Biochemist: An arginine stands out at this site, set on a helix among acidic residues. The target is a DUF4160 domain-containing protein from Betaproteobacteria: MGTLFRFGVWRIMIYTLDHPPAHVHVVGPNGRAKIALNCQNGRPLPIAAFGMDAVLLTKLVDAVAERQDSLCEAWRQLHGST

The starting antibody Fv, numbered sequentially along each chain, is: VH: QVQLQQSGADLVRPGASVKLSCTASGFTYTSGSIHWVKQRPEQGLEWIGRIRLKSGETKYAPKFQDKATLTADTSSNTAYLQLSSLTSEDTAVYYCGRGTEFRSWGQGTTLTVSS VL: DIVMTQSQKLMSTSVGDRVSITCKASQIIDGIVAWYQQKPGQSPKPLIYLVSIRVTGVPDRFTGSGSGTDFTLTINNVQSDDLADYFCLQNYGDTNTFGAGTKLELK

Here is the predicted structure of the unmutated complex.
Amino acid sequence: MGTLFRFGVWRIMIYTLDHPPAHVHVVGPNGRAKIALNCQNGRPLPIAAFGMDAVLLTKLVDAVAERQDSLCEAWRQLHGST
Amino acid sequence: QVQLQQSGADLVRPGASVKLSCTASGFTYTSGSIHWVKQRPEQGLEWIGRIRLKSGETKYAPKFQDKATLTADTSSNTAYLQLSSLTSEDTAVYYCGRGTEFRSWGQGTTLTVSS
Amino acid sequence: DIVMTQSQKLMSTSVGDRVSITCKASQIIDGIVAWYQQKPGQSPKPLIYLVSIRVTGVPDRFTGSGSGTDFTLTINNVQSDDLADYFCLQNYGDTNTFGAGTKLELK
């Protein structure tokens, strides 16, 4: 379990004990989200979100989207499949 | 796979302007950006700026705000770097790159500014 | 703007050695550092993203590490094919900046 990068106070993480399909956890002091990675093509999709409004969630999804290829590589290195 | 094809080498006079192109193929998601980088001999890489292809939104490094203009043609999936008021300091290889992580790089365009 | 400083402009090494190339950021940039290799006449080649995530196909003798302001590219068991220029990149904010580069050569 480790932080791959930060967006403000939010940590974008991939857990070592987790299962496909590929996703990231977004963790902050007052909320969290889970965002599915679309490693074959397309925009990542929020699965769950707490403690944030739609504008913030969209910014977090955009930050994930900009780095999705690297996040998918990290997921494959930890879990073997996406 | 995204492939980036840049325009050919150019030789121009001081004071002129030039427009370099970068055409992306194999782009697979909708929010692509093209970044531009300058490299002079014996020098590192200097980030010039980026343009988001769909929106046309640009961001420039401060050093290049008065030198460079980034534009895009979404119908041809092509980004352009225009350099104005050329001097010998603009002689360099110019690269385009895909996305903020530079996942793909163009082959480079050599610009020579000579009287 | 965030400045990335590669204090070593030139490093001499021998085949089989372990080499560490450093990059220091002017502010904390947690998790958003990449490394590139460039050989003469070629475009830069990506090696590592997000500090430590190796690009598929890059040999595992290339490793990335670091946090905060201090980041390192380590090459174990240096091969002659590894002789090149190496650049760090930050893309933490809305701008990108590269380090000035470190040239790796044989003794």

How do they meet?

Structural biologist: All structures and binding outcomes here are computed, not measured. That arginine is the target's Arg67, and both chains touch it. Heavy-chain arginines pair with the helix's Glu66, Asp69 and Glu73, while light CDR-L1 reaches Phe5 and Arg6 on a target strand.

Biochemist: Where does a variant with heavy Thr28→Arg, light Ile32→Leu and light Ile53→Thr stand against the start?

Structural biologist: Ahead, by prediction, so it becomes the baseline. Leu32 keeps the contact with Phe5 and adds Arg67, and light Asp30 gains a backbone hydrogen bond with Arg6. Thr53 rests on Glu73 and Ala74 as isoleucine does, while Arg28 only grazes Asn41. No edit can be credited alone.

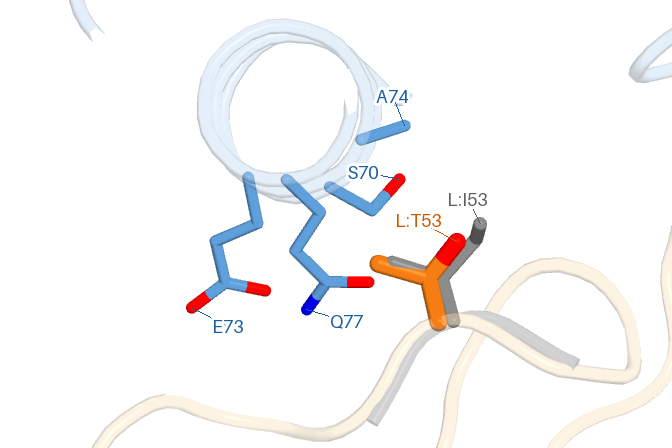
Light Ile53→Thr near Ser70, Glu73, Ala74 and Gln77, with the old side chain gray, the new orange and target residues blue. Each close-up shows one of several predicted models, with close polar atoms joined by dashes; a bond that most other predictions lack is treated as absent in the text.

Biochemist: Does light Asp30→Asn make a better binder?

Structural biologist: No, a worse one in the model. Asparagine preserves this CDR-L1 residue's packing and backbone bond with the target's Arg6 but loses the salt bridge. The shapes are so similar that charge probably explains it.

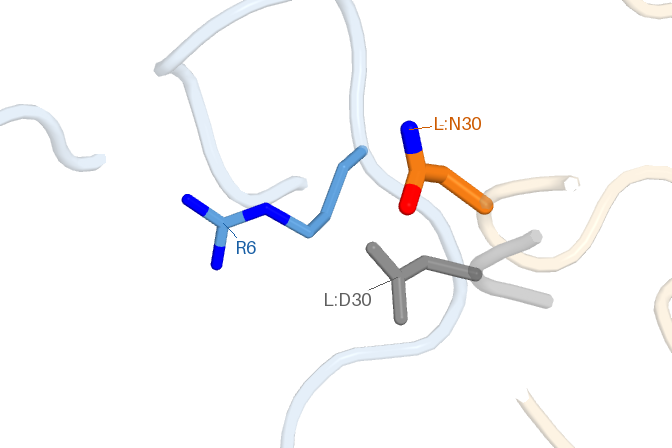
Light Asp30→Asn beside target Arg6.

Biochemist: Describe binding with heavy Thr100→Ile, light Arg54→Leu and light Asn91→Lys.

Structural biologist: It is predicted to be far weaker, with no reliable pose to inspect. In the baseline, Thr100 in CDR-H3 lies against Glu66 and Arg67, Arg54 bonds to Gln77, and Asn91 bonds to Arg67. Lysine might repel Arg67, but the edits can't be separated.

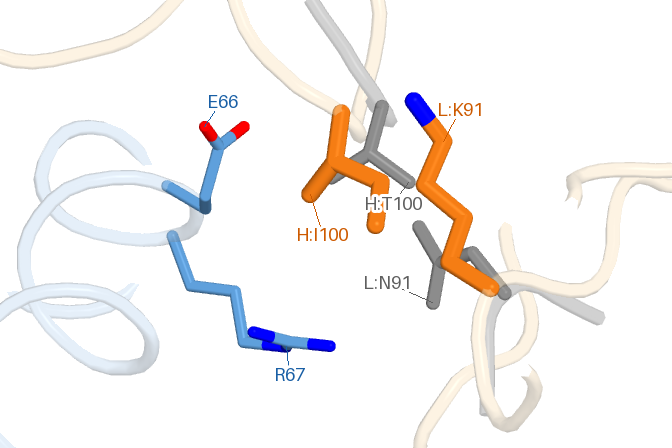
Heavy Thr100→Ile and light Asn91→Lys near target Glu66 and Arg67.

Biochemist: Where do heavy Tyr29→Gln, light Thr53→Val and light Gly93→Ile leave us?

Structural biologist: About level in the prediction, so the baseline stays. Gln29 gives up tyrosine's contact with the target's Asn41 and Gly42, Val53 sits on Glu73 and Ala74 like threonine, and Ile93 reaches Phe7. These changes may be minor, or may cancel.

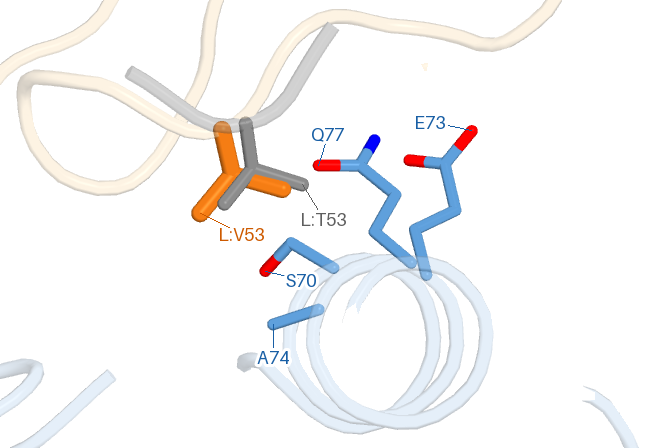
Light Thr53→Val near target Ser70, Glu73, Ala74 and Gln77.

Biochemist: Do heavy Ser33→Arg, heavy Arg98→Gly and light Asn91→Glu improve the binder?

Structural biologist: No, the computed binding is much the same, and none is kept. Gly98 forfeits a salt bridge with Asp69, while Glu91 makes one with Arg67. Arg33 presses against Glu66 but brings positive charge near Arg67. Gains plausibly offset losses.

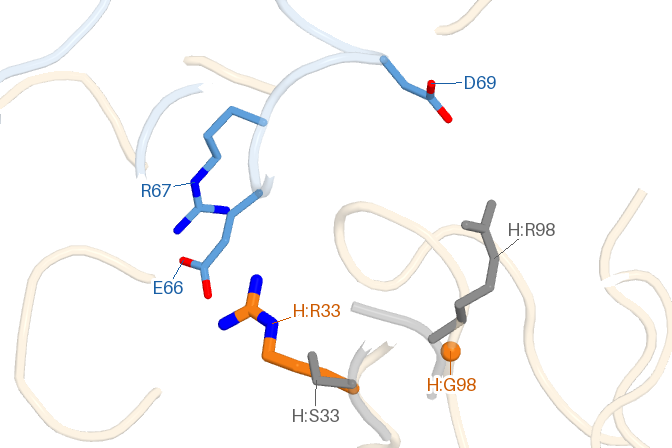
Heavy Ser33→Arg and Arg98→Gly near target Glu66, Arg67 and Asp69.

Biochemist: How does the heavy Tyr29→Leu variant bind?

Structural biologist: Much as the baseline does, the model says, so tyrosine stays. Like glutamine, leucine at this CDR-H1 position loses touch with Asn41 and Gly42, suggesting that the ring's contact with that target loop adds little.

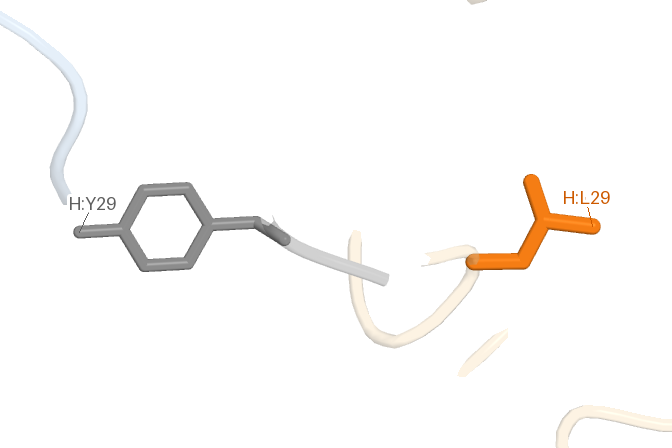
Heavy Tyr29→Leu, with the old binder laid onto the new pose and no target residue close enough to draw.

Biochemist: Where does light Asn91→Ala stand?

Structural biologist: Far behind the baseline, as predicted. This CDR-L3 residue still bonds to Arg67 through its backbone, but heavy Glu101 no longer lies against that arginine. Perhaps a polar side chain here helps position Arg67, which would fit glutamate being tolerated alongside other edits.

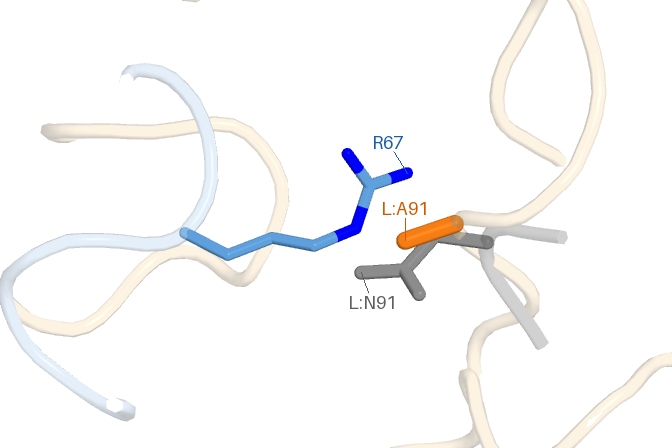
Light Asn91→Ala beside target Arg67.

Biochemist: Does light Gly31→Lys make a better binder?

Structural biologist: Yes, the model says it does, and this is the new baseline. Glycine hardly reaches the target strand, whereas lysine lies against Leu4 and forms a backbone-to-backbone hydrogen bond with it. Neighboring Asp30 exchanges its own backbone bond with Arg6 for one from its side chain and now touches Phe5. Lysine makes no salt bridge, so I infer a closer fit of CDR-L1 to the strand.

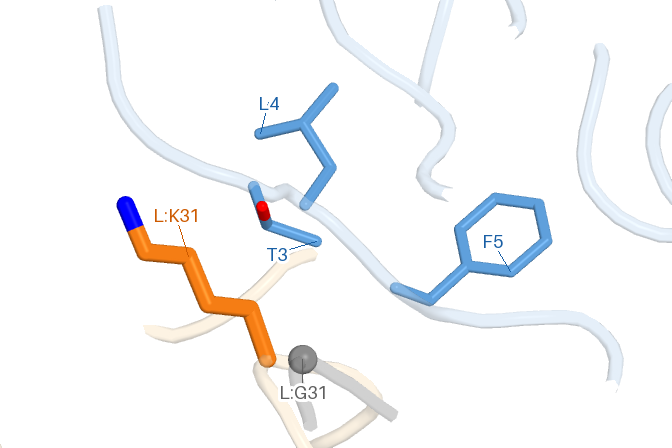
Light Gly31→Lys near target Thr3, Leu4 and Phe5.

Biochemist: Describe the variant with heavy Tyr29→Phe, light Leu50→Glu and light Thr53→Leu.

Structural biologist: It is expected to bind far more weakly, and the pose shifts. Position 50 in CDR-L2 loses its seat on the target's Ser70 and Leu71, Leu53 leaves Glu73 and Ala74, and Phe29 leaves Gly42. A charge may be unwelcome where leucine fits, though nothing isolates that edit.

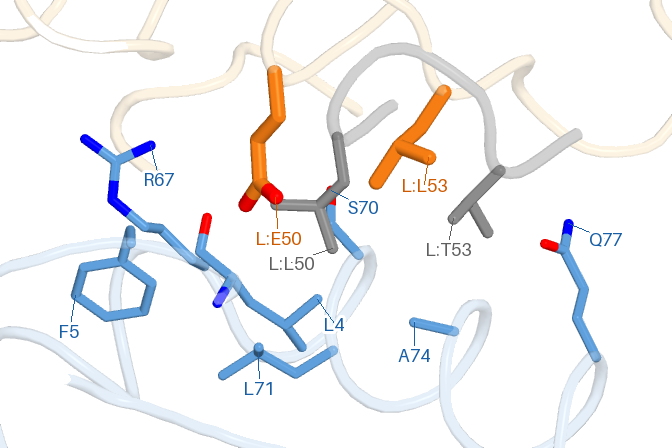
Light Leu50→Glu and Thr53→Leu near target Leu4, Phe5, Arg67, Ser70, Leu71 and Ala74.

Biochemist: Where does light Asp30→Glu fall?

Structural biologist: Far behind in the prediction. The salt bridge with Arg6 survives, but the bond to its backbone and the Phe5 contact go, as does light Lys31's bond with Leu4. The extra methylene seems to disturb the loop's fit, so charge alone is apparently not enough.

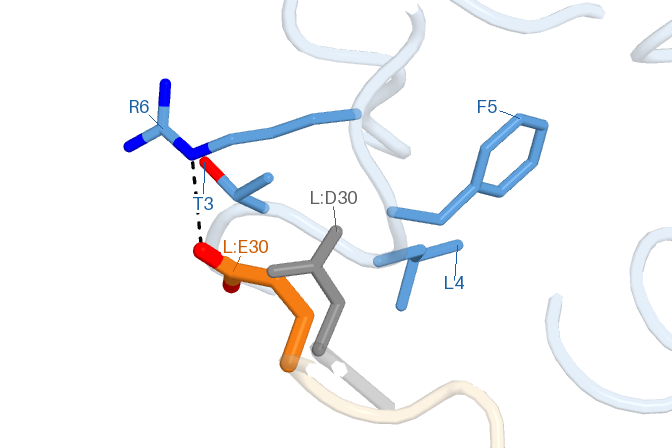
Light Asp30→Glu near target Thr3, Leu4, Phe5 and Arg6.

Biochemist: Is light Val55→Pro an improvement?

Structural biologist: No, it gives a worse predicted binder. Either residue merely brushes Glu73, so direct contacts don't explain it. Heavy Arg103 loses its salt bridge with Glu73 and heavy Glu101 its bond to Ser70's backbone, so proline may act indirectly by reshaping CDR-L2.

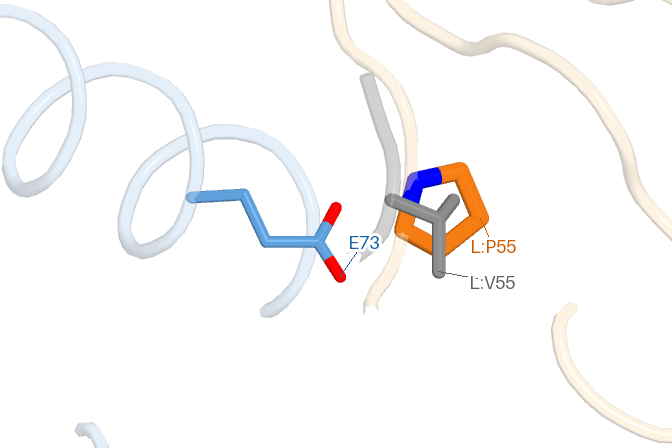
Light Val55→Pro beside target Glu73.

Biochemist: How does light Asp30→Tyr bind?

Structural biologist: Far more weakly than the baseline, in the model. The ring covers Phe5 and Arg6 but replaces neither the salt bridge nor the bond to Arg6's backbone. Taken with asparagine and glutamate, this suggests the position needs both short reach and negative charge.

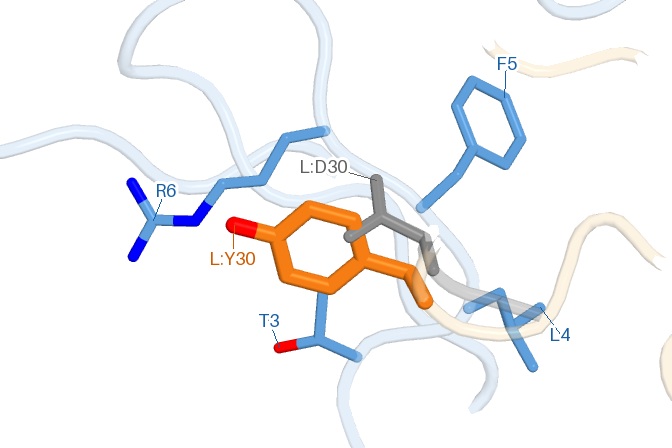
Light Asp30→Tyr near target Thr3, Leu4, Phe5 and Arg6.

Biochemist: Where does light Thr56→Arg stand?

Structural biologist: Behind, by prediction. Threonine just skims Glu73, while arginine lands near the target's Arg76, and heavy Arg103's salt bridge with Glu73 disappears. Repulsion between like charges is a plausible cause.

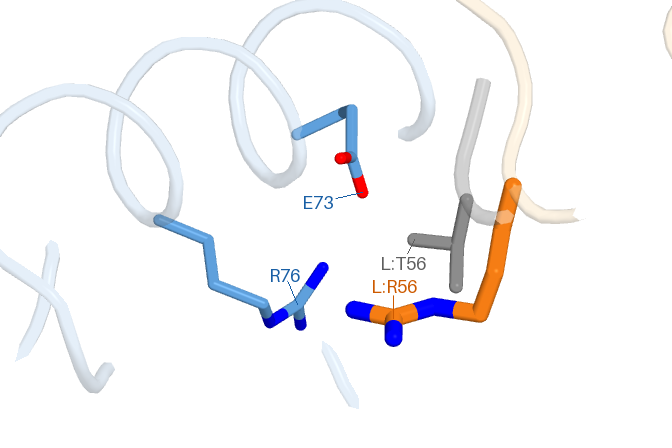
Light Thr56→Arg near target Glu73 and Arg76.

Biochemist: Does heavy Glu101→Asp make a better binder?

Structural biologist: Yes, in the model, and it becomes the baseline. This CDR-H3 residue keeps its Arg67 contact and Ser70 hydrogen bonds, now nestles against Asp69 and Ser70, and adds a bond to Asp69's backbone. Heavy His35 also gains a bond to Glu66. The shorter side chain seems to fit the helix well enough to outweigh Asp69's like charge.

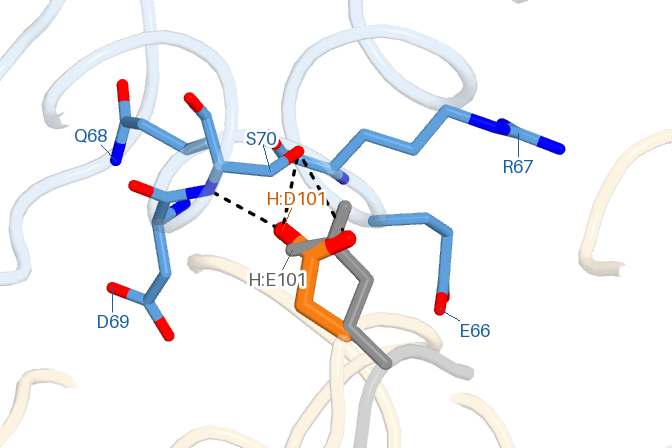
Heavy Glu101→Asp near target Glu66, Arg67, Gln68, Asp69 and Ser70.

Biochemist: Describe binding with heavy Arg28→Lys.

Structural biologist: It is predicted to match the baseline, which keeps arginine. Both side chains are positive and only graze the target loop around Asn41, so there is probably little to gain or lose.

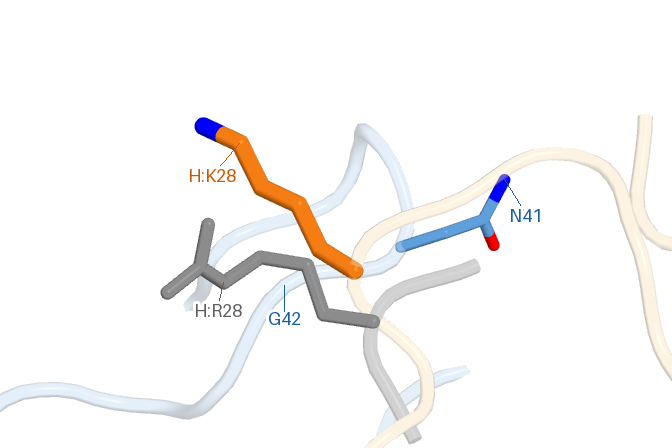
Heavy Arg28→Lys near target Asn41 and Gly42.

Biochemist: Where does light Arg54→His stand?

Structural biologist: About level in the prediction, so it isn't carried forward. Arginine makes only glancing contact with Glu73 and Gln77, while histidine bonds to Gln77 through its backbone. That needs no particular side chain and apparently adds little.

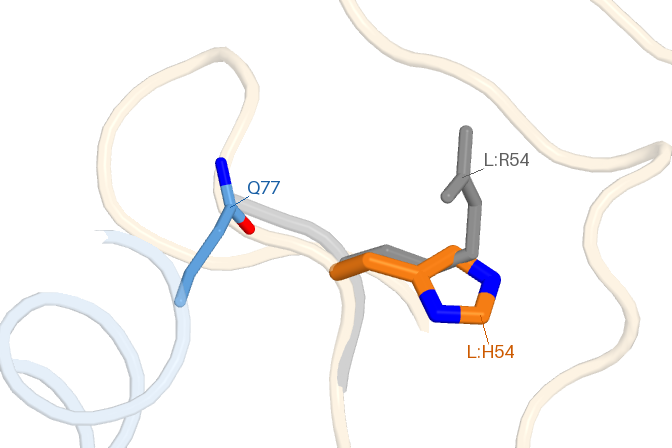
Light Arg54→His beside target Gln77.

Biochemist: Which design is best overall?

Structural biologist: The one carrying heavy Thr28→Arg and Glu101→Asp with light Gly31→Lys, Ile32→Leu and Ile53→Thr. It is predicted to bind far better than the start, with a confidently modelled interface. Its sequence is: VH: QVQLQQSGADLVRPGASVKLSCTASGFRYTSGSIHWVKQRPEQGLEWIGRIRLKSGETKYAPKFQDKATLTADTSSNTAYLQLSSLTSEDTAVYYCGRGTDFRSWGQGTTLTVSS VL: DIVMTQSQKLMSTSVGDRVSITCKASQIIDKLVAWYQQKPGQSPKPLIYLVSTRVTGVPDRFTGSGSGTDFTLTINNVQSDDLADYFCLQNYGDTNTFGAGTKLELK

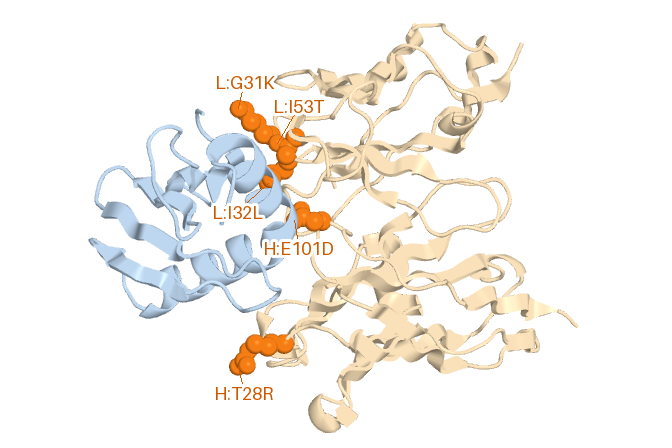
The final complex, with the target pale blue, the binder pale orange and side chains that differ from the start as orange spheres.

Biochemist: What does this target want from a binder?

Structural biologist: The predictions favor a grip on both strand and helix. At the strand, they favor aspartate at light 30 for Arg6, lysine over glycine at light 31 against Leu4, and a hydrophobic residue at light 32 on Phe5.

At the helix, they favor a short acid at heavy 101 bonding to Asp69 and Ser70, and a polar residue such as asparagine at light 91 beside Arg67. Heavy Arg52 and Arg103 pair with Glu66 and Glu73, while heavy Thr100 and light Leu50 supply packing, though none of those four is tested alone. Heavy 28 and 29 and light 54 look more forgiving.

Avoid lengthening or neutralizing light Asp30, trimming light 91 to alanine, putting proline at light 55, or bringing positive charge from light 56 toward the target's Arg76.